# Mutating an antibody Fv against ChaB

The target is the cation transport regulator ChaB.

Target sequence: MPYKTNKDLPENVKNHLPKHAQDIFREAFNHAHEEYSDPSKRRDPDEELDTVCFKVAWAAVHNKYEKGEDKDWHRF

Starting Fv (heavy chain H: and light chain L:, each numbered sequentially; unprefixed residues are ChaB's): VH: QVQLQESGPGLVKPSQTLSLTCSFSGFSLSTFGEGVGWIRQPSGKGLEWLAHISYSDNKRYNPSLKSRLTISKDTSKNQVSLKITSVTAADTAVYFCAHISMGYGEFDYWGQGTLVTVSS VL: DIQMTQSTSSLSASVGDRVTITCRASQSINNFLNWYQQKPGKAVKLLIYYASSLQSGVPSRFSGSGSGTDYTLTISSLQQEDFATYFCQQGDLTPLTFGQGTKLEIK

Co-folded model of the target and the binder:
């Protein structure tokens, strides 16, 4: 489990997301890290695991939240 | 190997509805984080994002055309459709479909594009 | 809406040159900035995503940098096949928007 708490998240994630969105990011990242340890499950098997996990984590945030013109994240 | 191909009418009369289909392979819209978007380019001009649809059926439209646009997917057929109602000469362009990663909003694989001309 | 501005519409350079292309966003886009290459008759190609990450299969002479509102694509040693039009695009919020393009021509 790469990120046990939100404090373990990268600084740019913590600085740009509200706490609830950080929870979503962390949960999605950790889940992807376990699932995509097998490169054959990745669309591009040559892509590094952490790169895939960051893409999945941001996709999970975007599935629940949208960034507005005010630079705040709004739940769908 | 990700591939996308646009299919469209070539020529459309003003006021008609333009229908475009994107057929793709190498990924599935049932897979988390995947999406398909439509971008157009009028002759000699820049790229304009029109719409995209995600694996979770979230749909986003360019607000400058929103009332005229409808995007939909058929996941079992690996197809995405775009309709543009009430076309005018301003809708003449090359239309691209592209895979969009929902993580960073990057269009990482594009079709070759299909020219649509709106002519009275 | 976020306007993306590429201040140079056309740039002349020679093979072997170091080339920089700039892109400015009308507001901060948190490194959600992607770069594309377009050649006539070819599919558009993603080069750089998330400001500085190199897309798989893209030569290492391409690099991206920047933050906030100001971003740069660099080609460290220009090759014959690099003469094309280059677009930036922000992925931070919808509508997704592109710069108007920078055409790189043979000097």
């Amino acid at each position: 489990m790469p990120y046990k708490t939100n404090k373990d998240l990268p600084e740019n994630v913590k600085n740009h997301l509200p706490k609830h969105a950080q929870d979503i990011f962390r949960e999605a990242f950790n889940h992807a890290h376990e699932e995509y340890s097998d490169p054959s499950k990745r669309r591009d098997p040559d892509e590094e695991l952490d790169t895939v996990c960051f893409k999945v984590a941001w996709a999970a945030v975007h599935n629940k939240y949208e960034k507005g013109e005010d630079k705040d994240w709004h739940r769908f | 190997q990700v591939q996308l191909q646009e299919s469209g009418p070539g020529l459309v009369k003003p006021s008609q509805t333009l229908s475009l289909t994107c057929s793709f392979s190498g990924f599935s819209l049932s897979t988390f984080g995947e999406g398909v978007g439509w971008i157009r380019q009028p002759s000699g001009k820049g790229l304009e994002w029109l719409a995209h649809i995600s694996y979770s059926d979230n749909k986003r439209y360019n607000p400058s055309l929103k009332s005229r646009l409808t995007i939909s997917k058929d996941t079992s057929k690996n197809q995405v459709s775009l309709k543009i109602t009430s076309v005018t000469a301003a809708d003449t362009a090359v239309y691209f479909c592209a895979h969009i990663s929902m993580g960073y909003g990057e269009f990482d694989y594009w079709g070759q594009g299909t020219l649509v001309t709106v002519s009275s | 809406d976020i306007q993306m501005t590429q201040s140079t519409s056309s740039l002349s350079a020679s093979v072997g040159d170091r080339v920089t292309i700039t892109c400015r966003a009308s507001q901060s886009i948190n490194n959600f900035l992607n770069w594309y290459q377009q050649k006539p008759g070819k599919a558009v190609k993603l080069l750089i995503y998330y400001a500085s990450s190199l897309q798989s299969g893209v030569p290492s002479r391409f690099s991206g940098s920047g933050s906030g509102t100001d971003y740069t694509l660099t080609i460290s040693s220009l090759q014959q096949e690099d003469f094309a039009t280059y677009f930036c695009q922000q992925g931070d919020l919808t509508p997704l928007t592109f710069g108007q393009g920078t055409k790189l021509e043979i000097k």

All structures and binding outcomes here are computed predictions, and none is measured.

## CDR-H3 and neighbouring loops

As a variant of the starting Fv, H:G103E with H:Y104W is predicted to be a far weaker binder. In the starting complex, the H:Gly103 backbone hydrogen-bonds to His62, and H:Tyr104 lies against Lys55 and Trp58 on the same target helix. The mutant cannot be placed reliably. Enlarging both residues may crowd the helix, and the starting Fv remains the current lead.

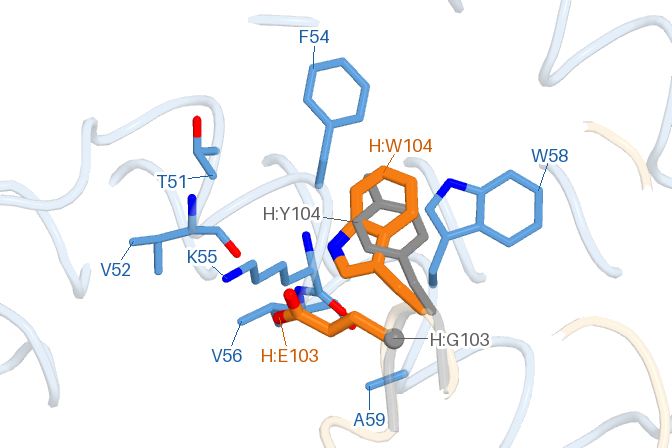
H:G103E and H:Y104W overlaid on the earlier pose near Lys55 and Trp58, with old side chains gray, new ones orange and target residues blue. Dashes in these pictures mark polar contacts in a single prediction; the description keeps to bonds found in a majority of the models.

With H:S101Y and H:M102R, the Fv is expected to bind much more loosely. H:Ser101 has no steady partner in the current lead, while H:Met102 rests on Ala59 and bonds to His62 through its backbone. No dependable complex emerges, so contacts cannot show which mutation does the damage.

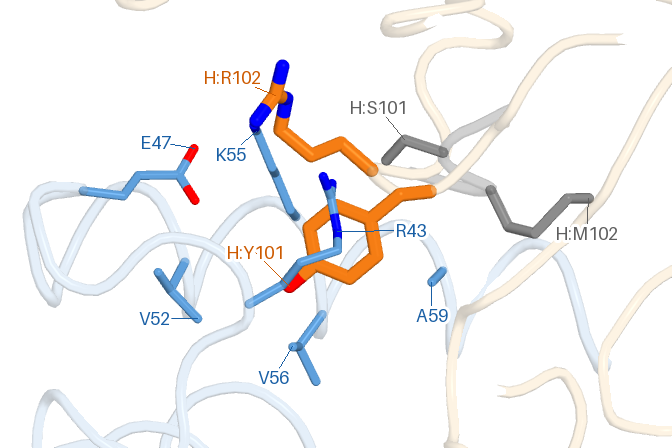
H:S101Y and H:M102R overlaid on the earlier pose near Lys55, Val56 and Ala59.

The set H:S56N, H:Y104F and L:L93E greatly underperforms the current lead in prediction. It alters three sites at once: the H:Ser56 hydrogen bond to Asn63, the ring against Lys55 and Trp58, and L:Leu93 packing along Lys67, Gly68 and Glu69. The mutant's binding mode is uncertain, and the cause stays unresolved.

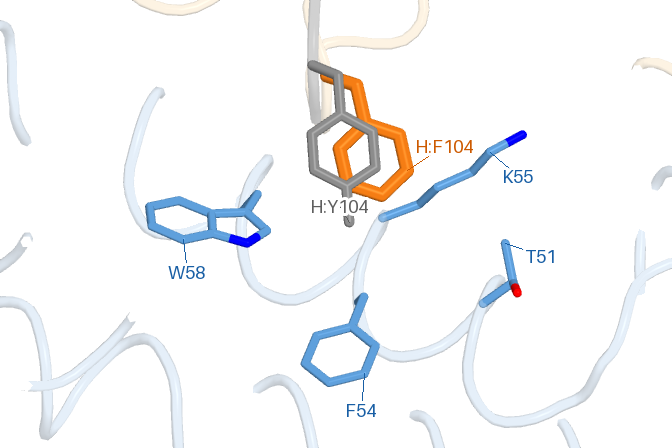
H:Y104F with Thr51, Phe54, Lys55 and Trp58.

When H:Y55F, H:G103A and H:Y104D are introduced, the modelled complex is far weaker. H:Tyr55, which touches Asn63, loses its hydroxyl, the glycine gains a methyl, and a short carboxylate replaces the ring beside Trp58. Lost aromatic packing is a plausible cost, though there is no trustworthy structure to check it against.

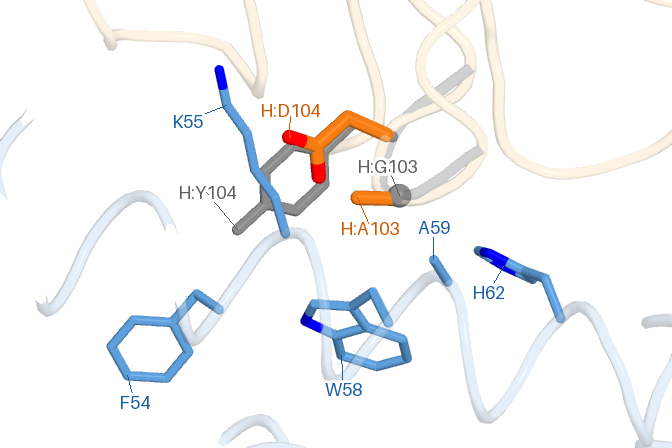
H:G103A and H:Y104D overlaid on the earlier pose near Lys55, Trp58 and His62.

## Light-chain contacts and heavy-chain salt bridges

As for L:N30Y with L:Y49S, the Fv ends up binding worse in the model. L:Asn30 hydrogen-bonds to and packs against His16, whereas the tyrosine meets His74. Serine at framework position L:49 gives up the contact with Lys55 and finds no steady replacement. The Fv also shifts, losing the H:Glu34 salt bridge to Arg43, the H:Asn58 bond to Asn63 and L:Asp92 packing against Lys67. One or both original residues may help set its orientation.

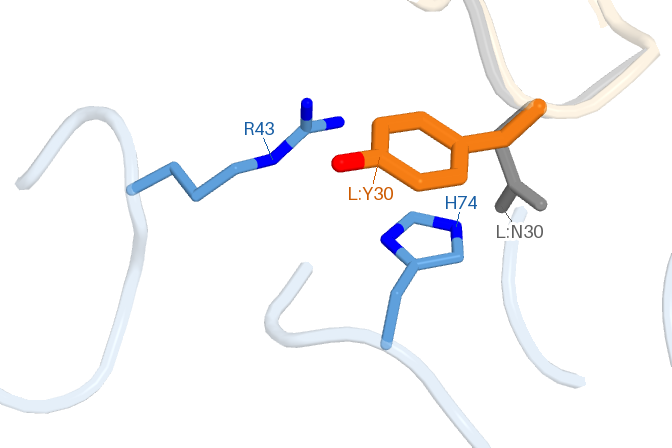
L:N30Y with Arg43 and His74, the old binder overlaid on the new pose.

The mutant carrying H:G26Y, H:R60A and H:D108T is a much weaker predicted binder than the current lead. H:Gly26 only grazes Arg43, but H:Arg60 forms a salt bridge with Glu66, and H:Asp108 forms one with Arg43. Removing these complementary charges may be why the mutant finds no convincing fit.

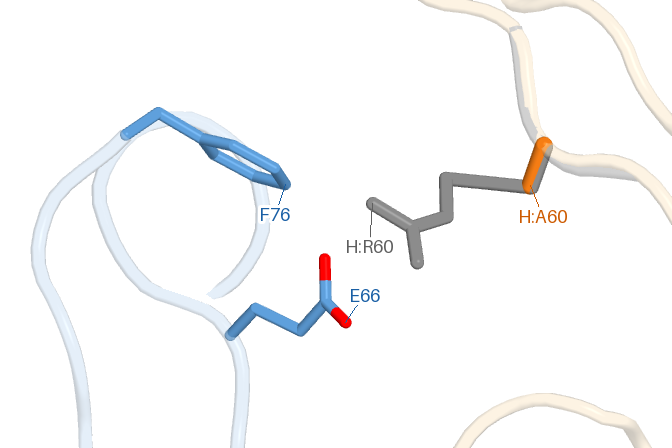
H:R60A overlaid on the earlier pose beside Glu66 and Phe76.

## Around Ala59, His62 and Asn63

With H:H99D, H:M102L and H:G103L, predicted binding is far looser. In the current lead, H:His99 just brushes Arg43, while the other two positions offer their backbones to His62. Leucine may not fit the space or backbone shape available to glycine, but the mutant's placement is too uncertain to confirm this.

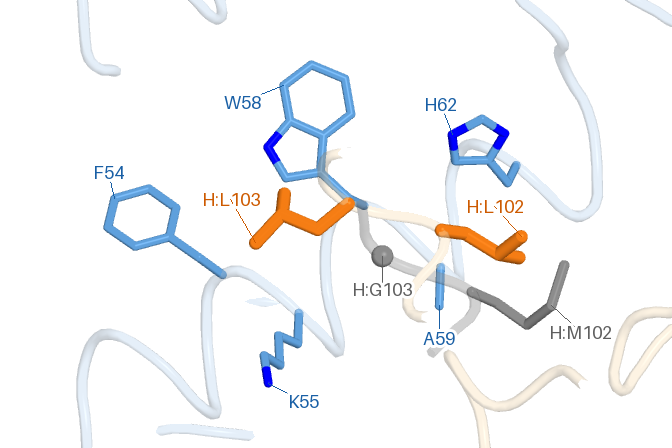
H:M102L and H:G103L with Trp58, Ala59 and His62.

The set H:M102Y, H:Y104A and L:L93F falls far short of the current lead in computed binding. It puts rings where methionine meets Ala59 and leucine meets Lys67, and removes the ring lying against Lys55 and Trp58. No reliable arrangement results, so added bulk and lost packing cannot be separated.

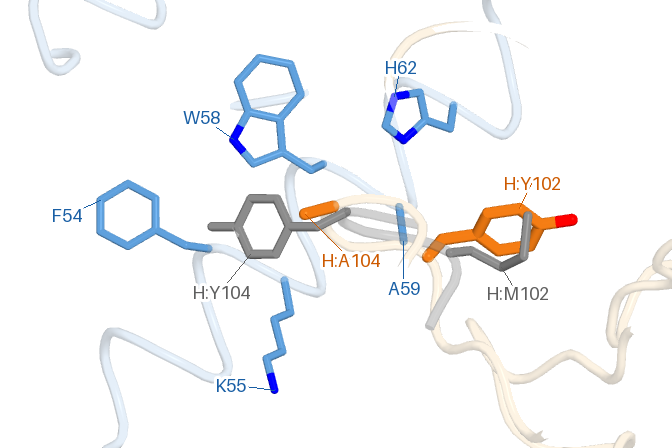
H:M102Y and H:Y104A overlaid on the earlier pose near Lys55, Trp58 and Ala59.

When H:E34Q, H:N58S and L:Y49Q go in, the predicted complex is much weaker. These neutralize a partner of Arg43, shorten a side chain bonded to Asn63 and take a ring away from Lys55. Each could cost something, but the new contacts cannot be read with confidence.

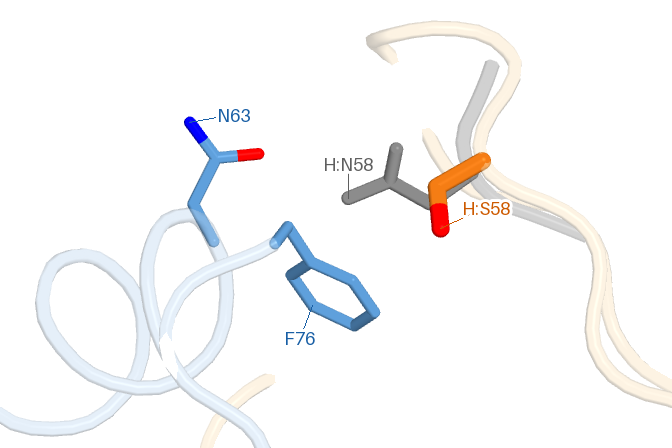
H:N58S overlaid on the earlier pose beside Asn63 and Phe76.

## The target helix and adjoining strands

As for H:S101Y, H:G105R and L:L93E, the Fv is predicted to bind far better, and this mutant becomes the current lead. Neither heavy-chain position has a steady contact beforehand. Now H:Tyr101 lies against Lys55 and Ala59, while H:Arg105 rests on His62 and forms a salt bridge with Glu66. L:Glu93 trades leucine's packing for a salt bridge with Lys71. The L:Asp1 backbone bond to Glu69 and L:Asp92 packing against Lys67 disappear.

New packing and matched charges probably outweigh those losses, though no single mutation can take the credit. H:S101Y and L:L93E each appear in an earlier, much poorer mutant, so a poor combination does not rule out its members.

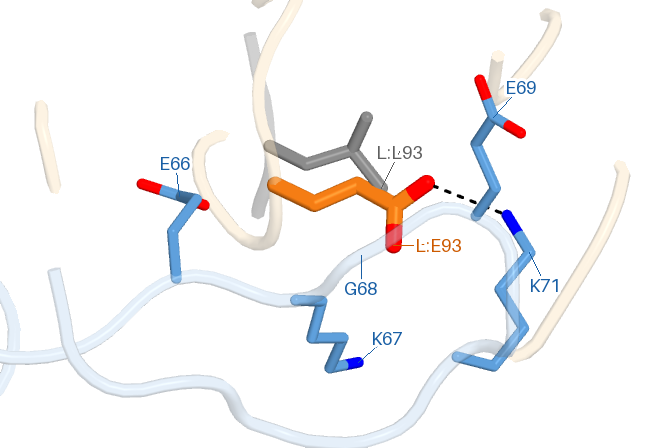
L:L93E with Lys67, Gly68, Glu69 and Lys71.

As a variant of this new lead, H:S56D with H:M102Y and L:N30D is a weaker predicted binder. All three positions keep their contacts: H:Asp56 with Asn63, H:Tyr102 with Ala59 and His62, and L:Asp30 with His16. Elsewhere, H:Tyr55 gains packing and a hydrogen bond with Asn63, but H:Glu106 loses a salt bridge to Lys55 and L:Tyr50 loses its bond to Asn12. The local contacts do not explain the decline, although these indirect losses may contribute.

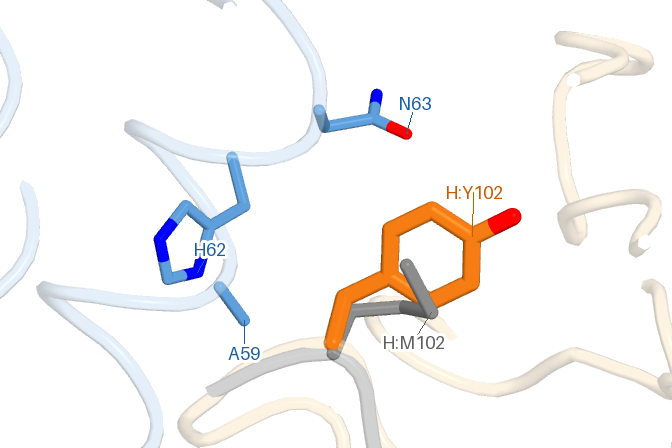
H:M102Y with Ala59, His62 and Asn63.

With H:N58Y and L:S56K, the Fv is expected to bind about as well as the current lead. H:Tyr58 keeps the contact with Phe76 but loses asparagine's hydrogen bonds to Asn63. L:Lys56 turns a glancing contact with Asp44 into packing and a salt bridge, and H:Tyr55 gains packing against Asn63. Meanwhile, H:Arg60 loses its Glu66 salt bridge and Phe76 contact, and H:Glu106 loses its bridge to Lys55. Gains and losses appear to cancel, and neither mutation is kept.

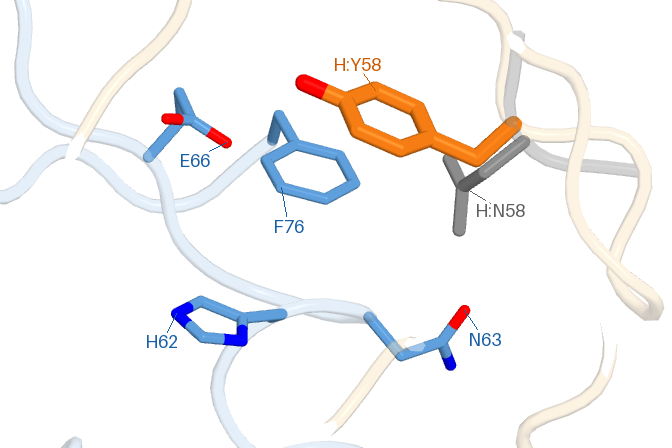
H:N58Y with His62, Asn63, Glu66 and Phe76.

## The helix face from Phe54 to His62

The pair H:Y104I and H:R105D underperforms the current lead by a wide predicted margin. A branched aliphatic side chain replaces the ring against Lys55 and Trp58, and an acid replaces the arginine paired with Glu66. Charge repulsion is a reasonable suspect, though the mutant has no well-defined position on ChaB.

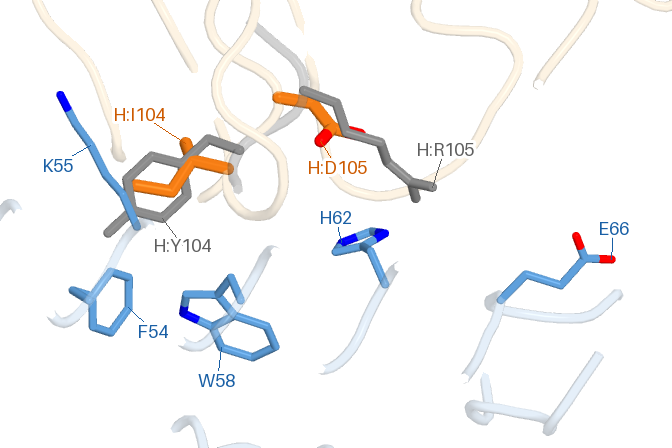
H:Y104I and H:R105D with Lys55, Trp58, His62 and Glu66.

When H:F32W, H:N58Y and H:G103L are introduced, the computed complex is far weaker. H:Phe32 normally covers Val56, Ala59 and Ala60, a patch where tryptophan may be too large. No credible structure is available for the mutant. Since H:N58Y is tolerated alongside L:S56K, suspicion falls more on the larger ring or the loss of glycine.

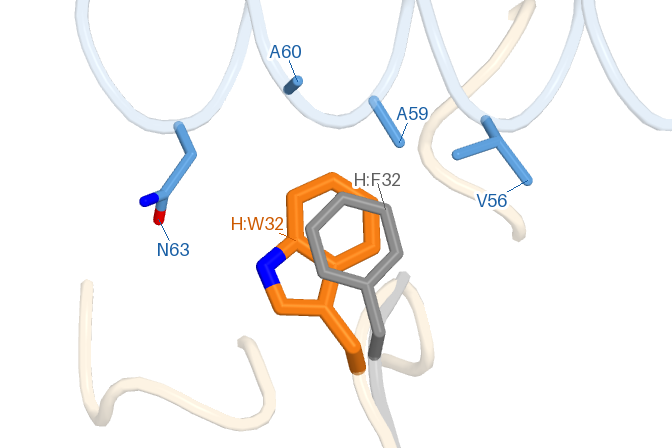
H:F32W overlaid on the earlier pose near Val56, Ala59 and Ala60.

As for H:M102D with H:Y104F, the Fv ends up binding better in prediction, and both mutations are kept. H:Asp102 retains the backbone bond to His62 and packs against that residue instead of Ala59. H:Phe104 stays on Lys55 and exchanges Trp58 for Phe54. H:Arg60 gains a hydrogen bond to the His62 backbone, and L:Glu93 adds a salbridge to Lys67. The H:Gly103 bond to His62, L:Asn30 packing against His16 and the L:Tyr50 bond to Asn12 are lost.

A small polar residue may suit His62, and a less polar ring may suit Phe54, but the two effects are not isolated. H:Y104F also occurs in an earlier, much poorer mutant, so its value may depend on its surroundings.

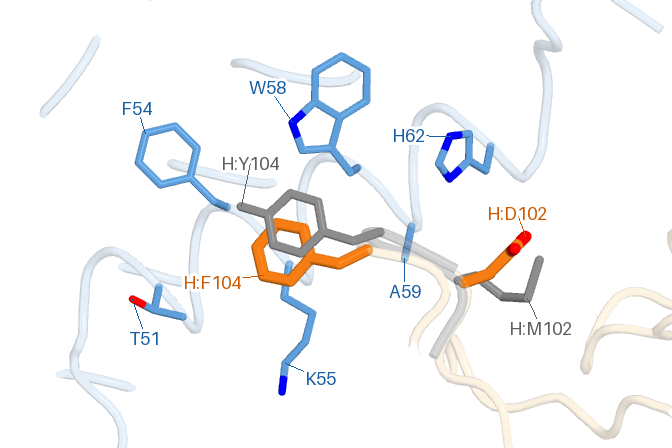
H:M102D and H:Y104F with Phe54, Lys55, Trp58, Ala59 and His62.

## The whole interface

The best design carries H:S101Y, H:M102D, H:Y104F, H:G105R and L:L93E. Its interface is modelled with confidence, and it is predicted to bind far better than the starting Fv.

Final sequence: VH: QVQLQESGPGLVKPSQTLSLTCSFSGFSLSTFGEGVGWIRQPSGKGLEWLAHISYSDNKRYNPSLKSRLTISKDTSKNQVSLKITSVTAADTAVYFCAHIYDGFREFDYWGQGTLVTVSS VL: DIQMTQSTSSLSASVGDRVTITCRASQSINNFLNWYQQKPGKAVKLLIYYASSLQSGVPSRFSGSGSGTDYTLTISSLQQEDFATYFCQQGDETPLTFGQGTKLEIK

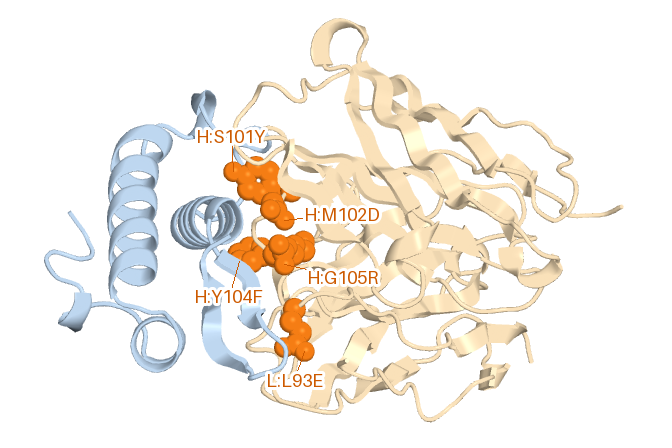
The final complex, with ChaB pale blue, the Fv pale orange and side chains that differ from the start as orange spheres.

The predictions favor aromatic side chains along the target helix: H:Phe32 over Val56, Ala59 and Ala60, H:Tyr101 on Lys55 and Ala59, H:Phe104 on Phe54 and Lys55, and L:Phe32 on Trp58. Further along, they favor small polar residues, with H:Asp102 at His62, and H:Ser56 and H:Asn58 bonded to Asn63.

Around this core, they favor complementary charges: H:Arg60 and H:Arg105 for Glu66, H:Glu34 for Arg43, L:Asp92 for Lys67, and L:Glu93 for both Lys67 and Lys71.

They disfavor mutants that replace H:Gly103, remove the ring at H:104 or L:49, or neutralize or reverse the charges facing Arg43 and Glu66. Each of these changes comes with other mutations, so the warnings are inferences from combinations.